Researcher: The target is dihydroneopterin aldolase from Verrucomicrobiales: MKADEIEIRRLEVETHIGVPDEERAVAQRLWVSVWMRPGQGFRGLQDKVENTVDYYGVSLGIVALAVARPRNLIETLATDVAEFLLSTYPLESVDVKVEKKILPNADFVAVKISRCGGRYSAR

The starting minibinder is: ESEERREKREKLRKRRQKFMRKAIEIHREMVKNGEMTKENHRKFVKGLAKFFEGFREQLEEVDEEEEEEEEEEEEEFFEKR

Backbone model:
């Protein structure tokens, strides 16, 4: 049985990213998608935003993480987004996808990760 | 996982949720009042970034100090906006 989830698709962010110094010096647009699965799903919300994951705050947080610091790898950005989500919201699991356009003959290169809550930073 | 570690993680998560709810309220209020210029937006997201990056780096070294720093950064962020 699949869990209930909240999806944000292709949230546009600006960040300094890339292994070469020259690439990382210039802000680039990336696209971040997240799939968030609350531990209680959508049961018992009583039509109140405080009882669910507020995607307005999720969007602000992801944008903030992207501008916070330069990174070499899009894998690192994806990991930071997952850690933010799991440490801030009561989620059972998340998927995060980061898309970057770096090849002239491809639409994008992307990484996608999955992380579980509760023990995401445990050994 | 010890019950002590579980309680610390849950307390930290609730603190971050409370912070995010307050940050959302302020952001929406600034937009409504026409105060969310491009510059104010940049300042707002940079403040959020500092709040979250500081805690990740210090978690494994000092759990109690990390908790205290998060509270201090929270207060500074909301006081200055």
């Amino acid at each position: 049985m699949k869990a209930d989830e909240i999806e944000i698709r292709r949230l546009e962010v600006e960040t300094h990213i890339g292994v070469p110094d020259e690439e990382r010096a210039v802000a680039q647009r990336l696209w971040v998608s997240v799939w968030m699965r609350p531990g209680q799903g959508f049961r018992g919300l009583q039509d109140k935003v405080e009882n669910t994951v507020d995607y307005y705050g999720v969007s602000l947080g992801i944008v903030a993480l992207a501008v916070a610091r330069p990174r070499n790898l899009i894998e690192t950005l994806a990991t930071d987004v997952a850690e933010f989500l799991l440490s801030t919201y009561p989620l059972e699991s998340v998927d995060v996808k980061v898309e970057k356009k770096i090849l002239p003959n491809a639409d994008f290169v992307a990484v996608k990760i999955s992380r579980c809550g509760g023990r995401y930073s445990a050994r | 996982e010890s019950e002590e570690r579980r309680e610390k993680r849950e307390k930290l998560r609730k603190r971050r949720q409370k912070f995010m709810r307050k940050a959302i309220e302020i952001h929406r209020e600034m937009v409504k009042n026409g105060e969310m210029t491009k510059e104010n937006h940049r300042k707002f997201v940079k403040g959020l970034a500092k709040f979250f990056e500081g805690f990740r780096e210090q978690l494994e070294e000092v759990d109690e100090e990390e908790e205290e720093e998060e509270e201090e950064e929270e207060e500074e962020f909301f006081e200055k906006r």

Modeller: All structures and binding effects here are computed predictions, not laboratory measurements.

Researcher: The first candidate swaps binder Ile24 to Lys and Ala49 to Leu. Ile24 rests against target Asp54, Tyr56 and Gly57, and Ala49 against target Ala64 and Ala68. Does the grip weaken or strengthen?

Modeller: It is predicted to weaken, with no reliable placement of the binder. Leucine may crowd the target's alanines, or lysine may bury charge. We keep the starting design.

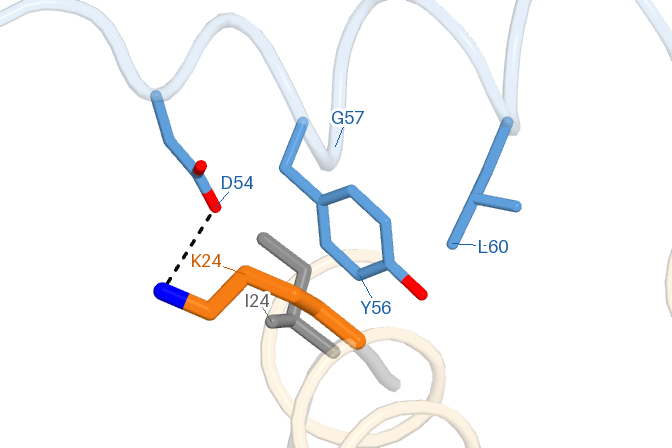
Ile24 to Lys near target Asp54, Tyr56 and Gly57, with the old side chain gray, the new one orange and target residues blue. Here and below, any dashes link polar atoms that lie close in one sampled model; a bond that most other predictions lack is treated as absent in the text.

Researcher: Take binder Glu10 to Arg, where there is no lasting contact, and Ala49 to Gly, facing those same alanines. Better, worse or the same?

Modeller: Better, by prediction, so this becomes the working design. Arg10 makes no lasting contact either, Gly49 only brushes the alanines, and binder Arg9 now meets target Arg119. Glycine may let the helices sit closer, but either swap could be responsible.

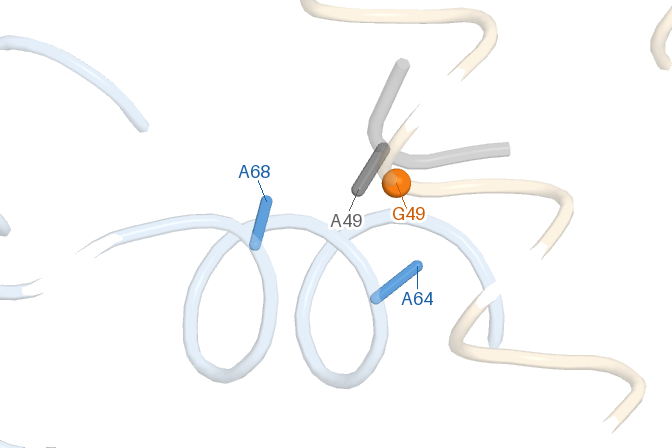
Ala49 to Gly beside target Ala64 and Ala68.

Researcher: Binder Phe44 grazes target Leu60, and Phe55 grazes target Ser87. Is the binder improved by Phe44 to Asn with Phe55 to His?

Modeller: It appears not; predicted binding is far worse, with no dependable pose. Such light contacts hardly explain that, though the rings may support the binder's own fold.

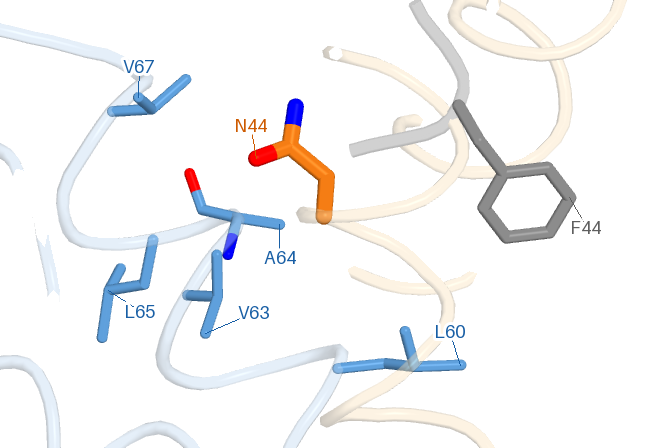
Phe44 to Asn, laid onto the earlier pose, near target Leu60, Val63 and Ala64.

Researcher: Binder Arg16 hydrogen-bonds to target Ser87 and Thr88, and Arg28 leans on target Tyr56. Do Arg16 to Asp and Arg28 to Tyr make the association less stable?

Modeller: Yes, far less stable in the prediction, and the pose is uncertain. Aspartate is short and cannot donate arginine's hydrogen bonds, a plausible cause, though Tyr28 may contribute.

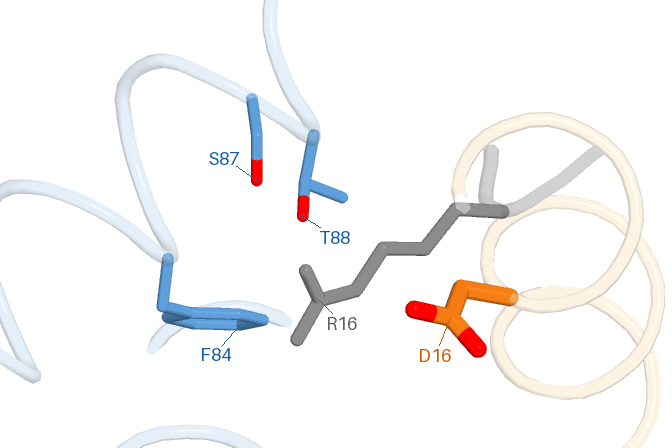
Arg16 to Asp near target Phe84, Ser87 and Thr88.

Researcher: Now binder Arg16 to Glu, at that hydrogen-bonding position, with Phe52 to Tyr, whose ring lies against target Gly61, Ala64 and Phe84. Tighter or looser?

Modeller: Much looser, as modelled, with no clear docking. Glutamate also lacks arginine's donors, and tyrosine may push a hydroxyl into a snug, nonpolar patch.

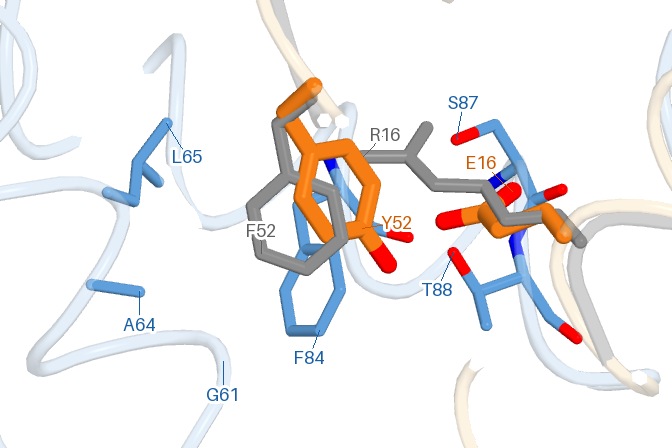
Phe52 to Tyr and Arg16 to Glu, laid onto the earlier pose, near target Ala64, Phe84 and Ser87.

Researcher: Binder Ile24 contacts target Asp54, Tyr56 and Gly57, while His27 hydrogen-bonds to target Tyr56 and touches Leu60. True or false: Ile24 to Gln with His27 to Glu makes a weaker binder.

Modeller: False; predicted binding barely shifts, though the binder moves. Gln24 hydrogen-bonds to Asp54 and still meets Tyr56 and Gly57, while Glu27 only skims Leu60. Binder Arg13 and Arg16 find new bonds to the target's backbone, perhaps offsetting the losses. The working design stays.

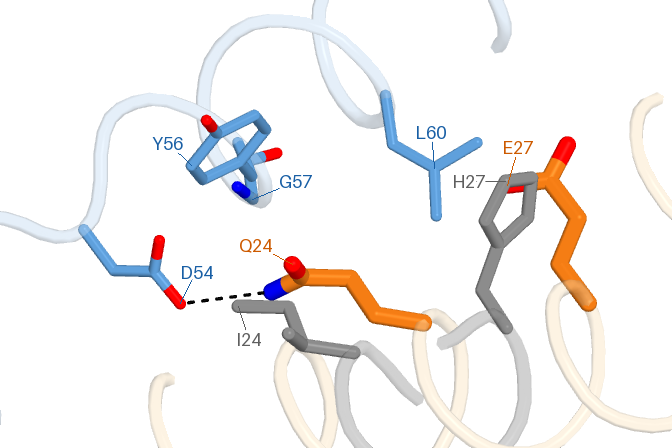
Ile24 to Gln and His27 to Glu near target Asp54, Tyr56 and Leu60.

Researcher: Binder Gln17 hydrogen-bonds to the backbone of target Thr88, and Gly49 brushes target Ala64 and Ala68. Do Gln17 to Tyr and Gly49 to Ile weaken or strengthen the grip?

Modeller: They are predicted to weaken it greatly, leaving no trustworthy pose. Tyrosine may forfeit the backbone bond, and isoleucine may wedge the helices apart.

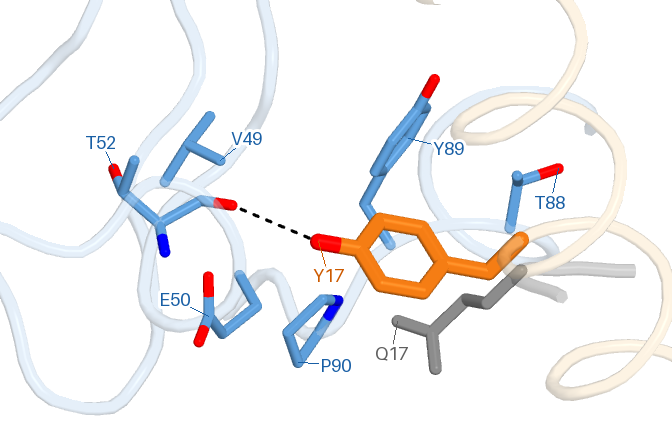
Gln17 to Tyr near target Thr88, Tyr89 and Pro90.

Researcher: Binder Glu1 lightly touches target Arg119, as Phe44 does Leu60. Is Glu1 to Val with Phe44 to Met better, worse or the same?

Modeller: Far worse, by prediction, with the placement unresolved. Suspicion falls on Phe44, now replaced in two poor candidates, but neither isolates it.

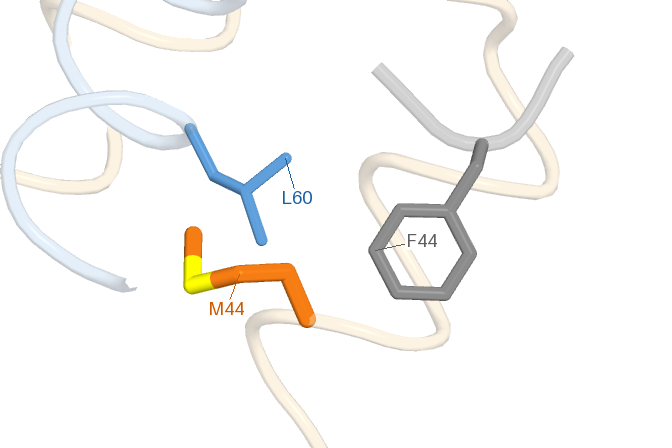
Phe44 to Met, laid onto the earlier pose, near target Leu60.

Researcher: Binder Phe52 meets target Gly61, Ala64 and Phe84, and Arg56 sits near the like-charged target Arg69. Do Phe52 to Trp and Arg56 to Ala improve the binder?

Modeller: It appears not; modelled binding worsens. Trp52 keeps only Phe84, Ala56 has no lasting contact, and binder Arg16 loses its bond to target Thr88. The larger ring may fit poorly enough to outweigh any relief from repulsion.

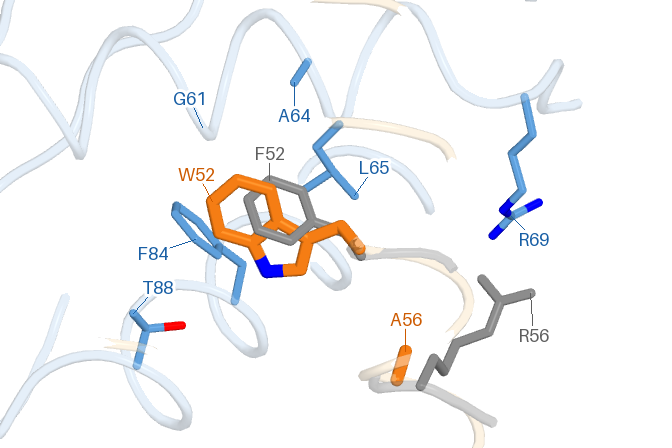
Phe52 to Trp and Arg56 to Ala near target Ala64, Arg69 and Phe84.

Researcher: Binder Arg9 lies against target Arg119, and Ile24 against target Asp54, Tyr56 and Gly57. Do Arg9 to His and Ile24 to Leu destabilize the association?

Modeller: Yes, it is predicted to be less stable. His9 moves to target Tyr120, and Leu24 keeps the same neighbours, so the contacts offer no clear explanation.

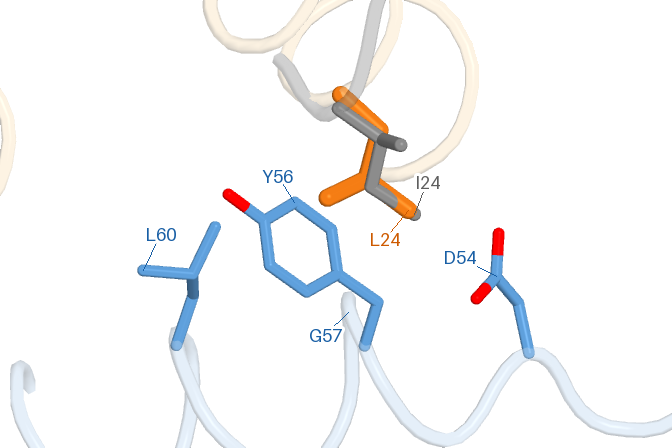
Ile24 to Leu near target Asp54, Tyr56 and Gly57.

Researcher: Binder Glu1 grazes target Arg119. Tighter or looser after Glu1 to Arg alone?

Modeller: Neither, really, in the prediction, so the working design stands. Arg1 finds no lasting partner, while binder Glu53 comes against target Arg69. Tolerance of a charge reversal suggests this terminus matters little.

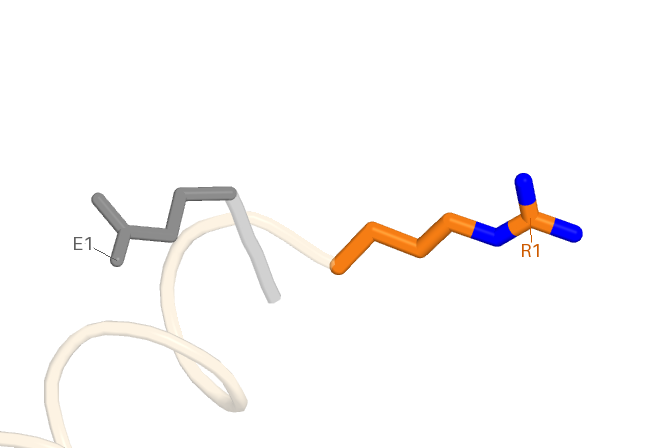
Glu1 to Arg, with the old binder laid onto the new pose and no target residue close enough to draw.

Researcher: Binder Arg13 touches target Ser87, Thr88 and Pro90 and hydrogen-bonds to the backbone of Tyr120 and Ala122. Binder Arg16 bonds to Ser87 and Thr88. True or false: Arg13 to Phe with Arg16 to Ala weakens binding.

Modeller: True, predicted binding is far weaker, with no convincing pose. Neither new side chain can hydrogen-bond, and losing Arg16 again accompanies a steep decline.

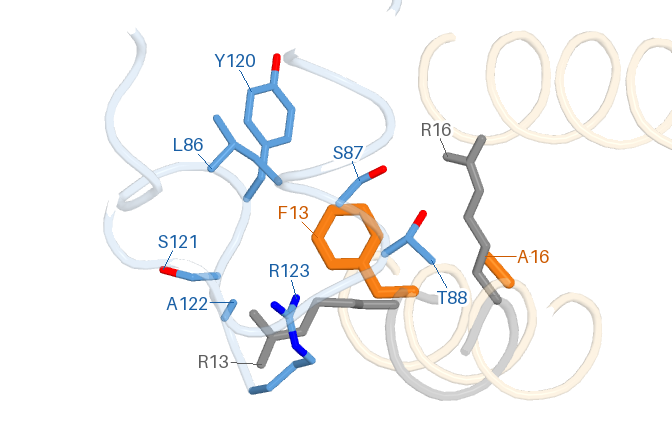
Arg13 to Phe and Arg16 to Ala near target Ser87, Thr88 and Tyr120.

Researcher: Does binder Phe44 to Leu alone, at that light contact with target Leu60, weaken or strengthen the grip?

Modeller: It weakens the predicted grip greatly, and no pose is reliable. This isolates Phe44. Even a hydrophobic replacement falls short, so I infer that the ring braces the binder's helices.

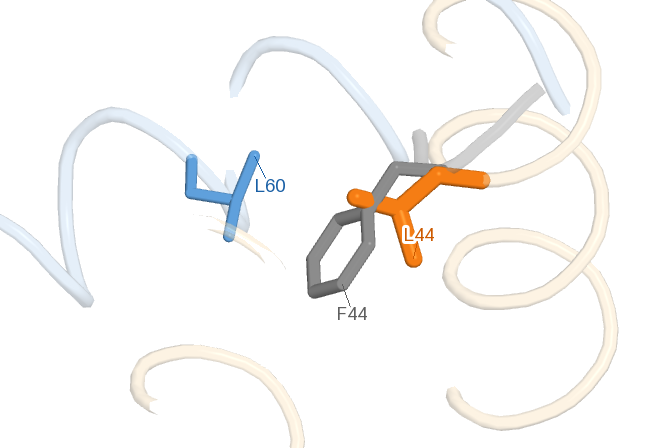
Phe44 to Leu beside target Leu60.

Researcher: What about binder Ile24 to Val alone, against target Asp54, Tyr56 and Gly57: better, worse or the same?

Modeller: Better, as computed, and it becomes the working design. Val24 rests on Tyr56, and binder Gln17 gains contact with target Tyr89. A smaller side chain may seat the helix more comfortably; the longer ones came with other swaps, but none of those candidates improved.

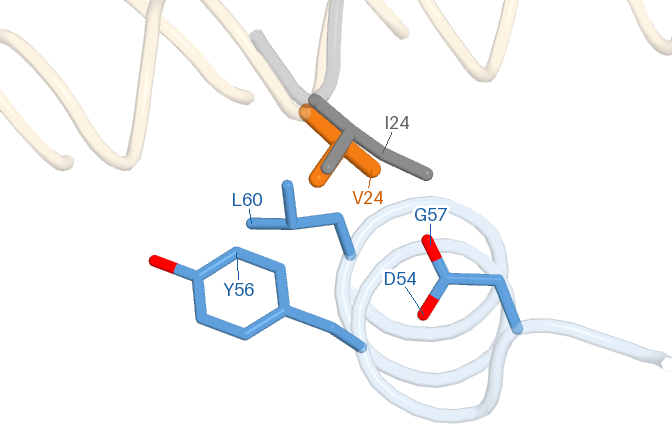
Ile24 to Val near target Asp54, Tyr56 and Gly57.

Researcher: Binder Arg13 now lies along target Ser87 to Pro90 and bonds to the backbone of Ser121 and Arg123. Is the binder improved by Arg13 to Trp?

Modeller: It appears not; predicted binding is about the same, and we keep arginine. Trp13 lies against target Ser87 and Tyr120, and binder Arg28 gains a salt bridge to target Asp54. Arg13's hydrogen bonds seem replaceable, which points toward Arg16 in their earlier joint swap.

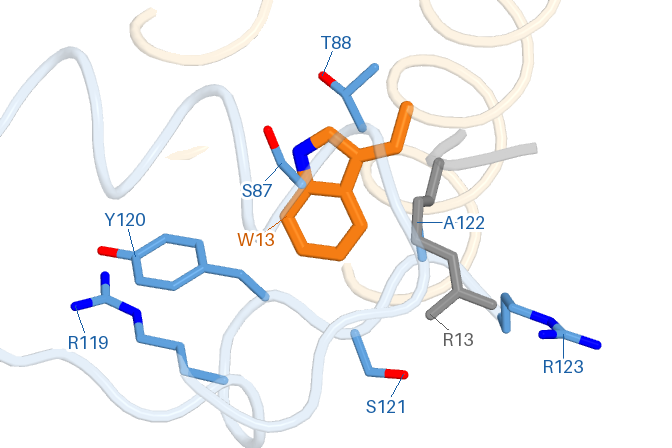
Arg13 to Trp near target Ser87, Thr88 and Tyr120.

Researcher: Binder Arg16 bonds to target Ser87 and touches Thr88, and Gly49 skims target Ala64 and Ala68. Do Arg16 to Gln and Gly49 to Val make the association less stable?

Modeller: Yes, far less, by prediction, with no settled docking. Glutamine lacks arginine's reach and charge, and valine adds bulk where room seems scarce. Either could be the cause.

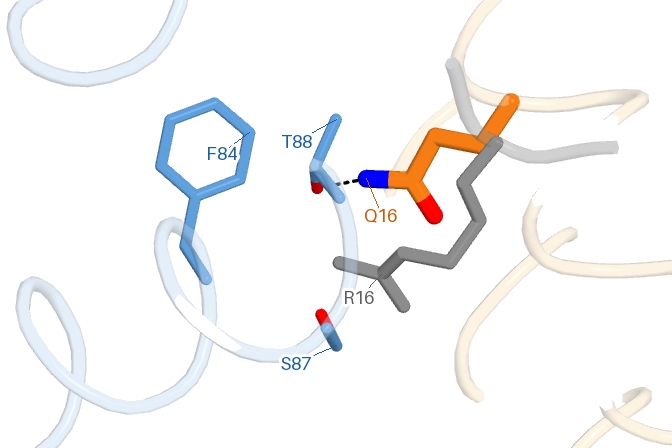
Arg16 to Gln near target Phe84, Ser87 and Thr88.

Researcher: Binder Met20 touches target Gly57, and Lys80 has no lasting contact. Tighter or looser after Met20 to Phe with Lys80 to Pro?

Modeller: Tighter, as modelled, making this the working design. Phe20 spans target Gly57, Gly61, Phe84 and Thr88, while Pro80 stays uninvolved. Binder Arg13 gives up contacts around Thr88 and, like Arg16, forms a salt bridge to target Glu83. The ring probably fills space the glycines leave open, though proline's share is unknown.

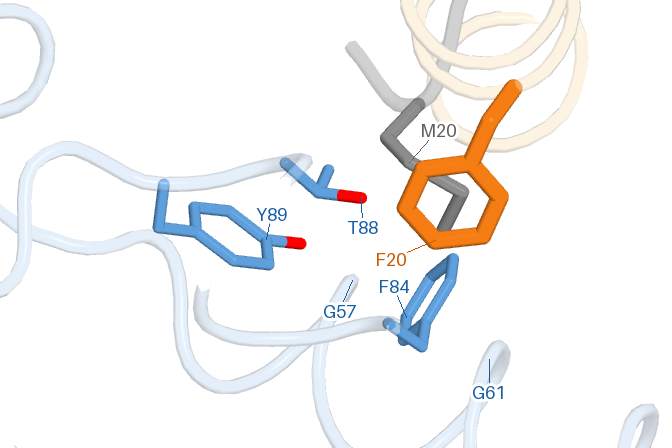
Met20 to Phe among target Gly57, Gly61, Phe84 and Thr88.

Researcher: Binder Glu53 and Arg56 both touch target Arg69. True or false: Glu53 to Leu with Arg56 to Pro makes a weaker binder.

Modeller: True, it is predicted to be weaker. Neither new residue holds a contact, and the salt bridges to target Glu83 disappear. Proline may distort the binder's second helix, and leucine removes a charge complementary to Arg69.

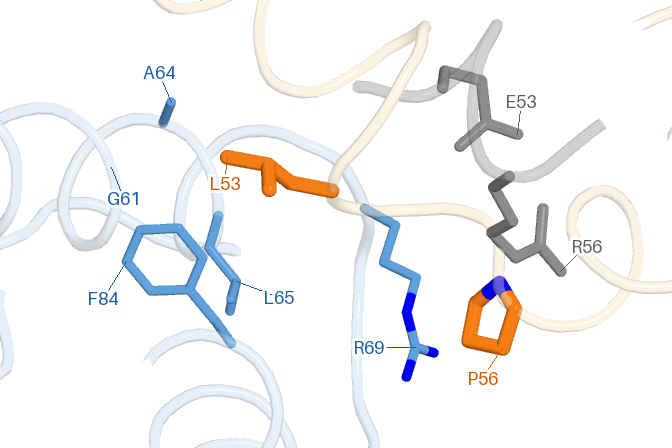
Glu53 to Leu and Arg56 to Pro, with the old binder laid onto the new pose, near target Leu65 and Arg69.

Researcher: Which design is best overall?

Modeller: The one carrying Glu10 to Arg, Met20 to Phe, Ile24 to Val, Ala49 to Gly and Lys80 to Pro. It is predicted to bind far better than the start, with a confidently modelled interface: ESEERREKRRKLRKRRQKFFRKAVEIHREMVKNGEMTKENHRKFVKGLGKFFEGFREQLEEVDEEEEEEEEEEEEEFFEPR

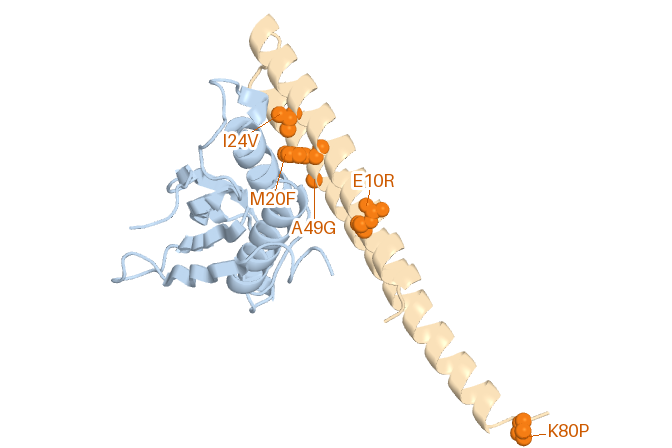
The final complex, with the target pale blue, the binder pale orange and side chains that differ from the start as orange spheres.

Researcher: What does this target want from a binder?

Modeller: The predictions favor nonpolar side chains matched to the space available. Binder Phe20 and Phe52 cover the patch around target Gly61 and Phe84, Val45 and Leu48 lie around target Ala64, and compact Val24 meets target Tyr56. Glycine suits binder position 49, and Phe44 should stay despite its slight contact.

Polar groups line the edges. Binder Arg16 reaches target Glu83 and Ser87, Gln17 bonds to the backbone of target Thr88, His27 to target Tyr56, and Arg28 pairs with target Asp54. Binder positions 1 and 13 look more forgiving.

The predictions argue most directly against replacing Phe44. From paired swaps, and so less certainly, they also disfavor losing Arg16, adding bulk at 49, enlarging the ring at 52 and putting proline into the helix at 56.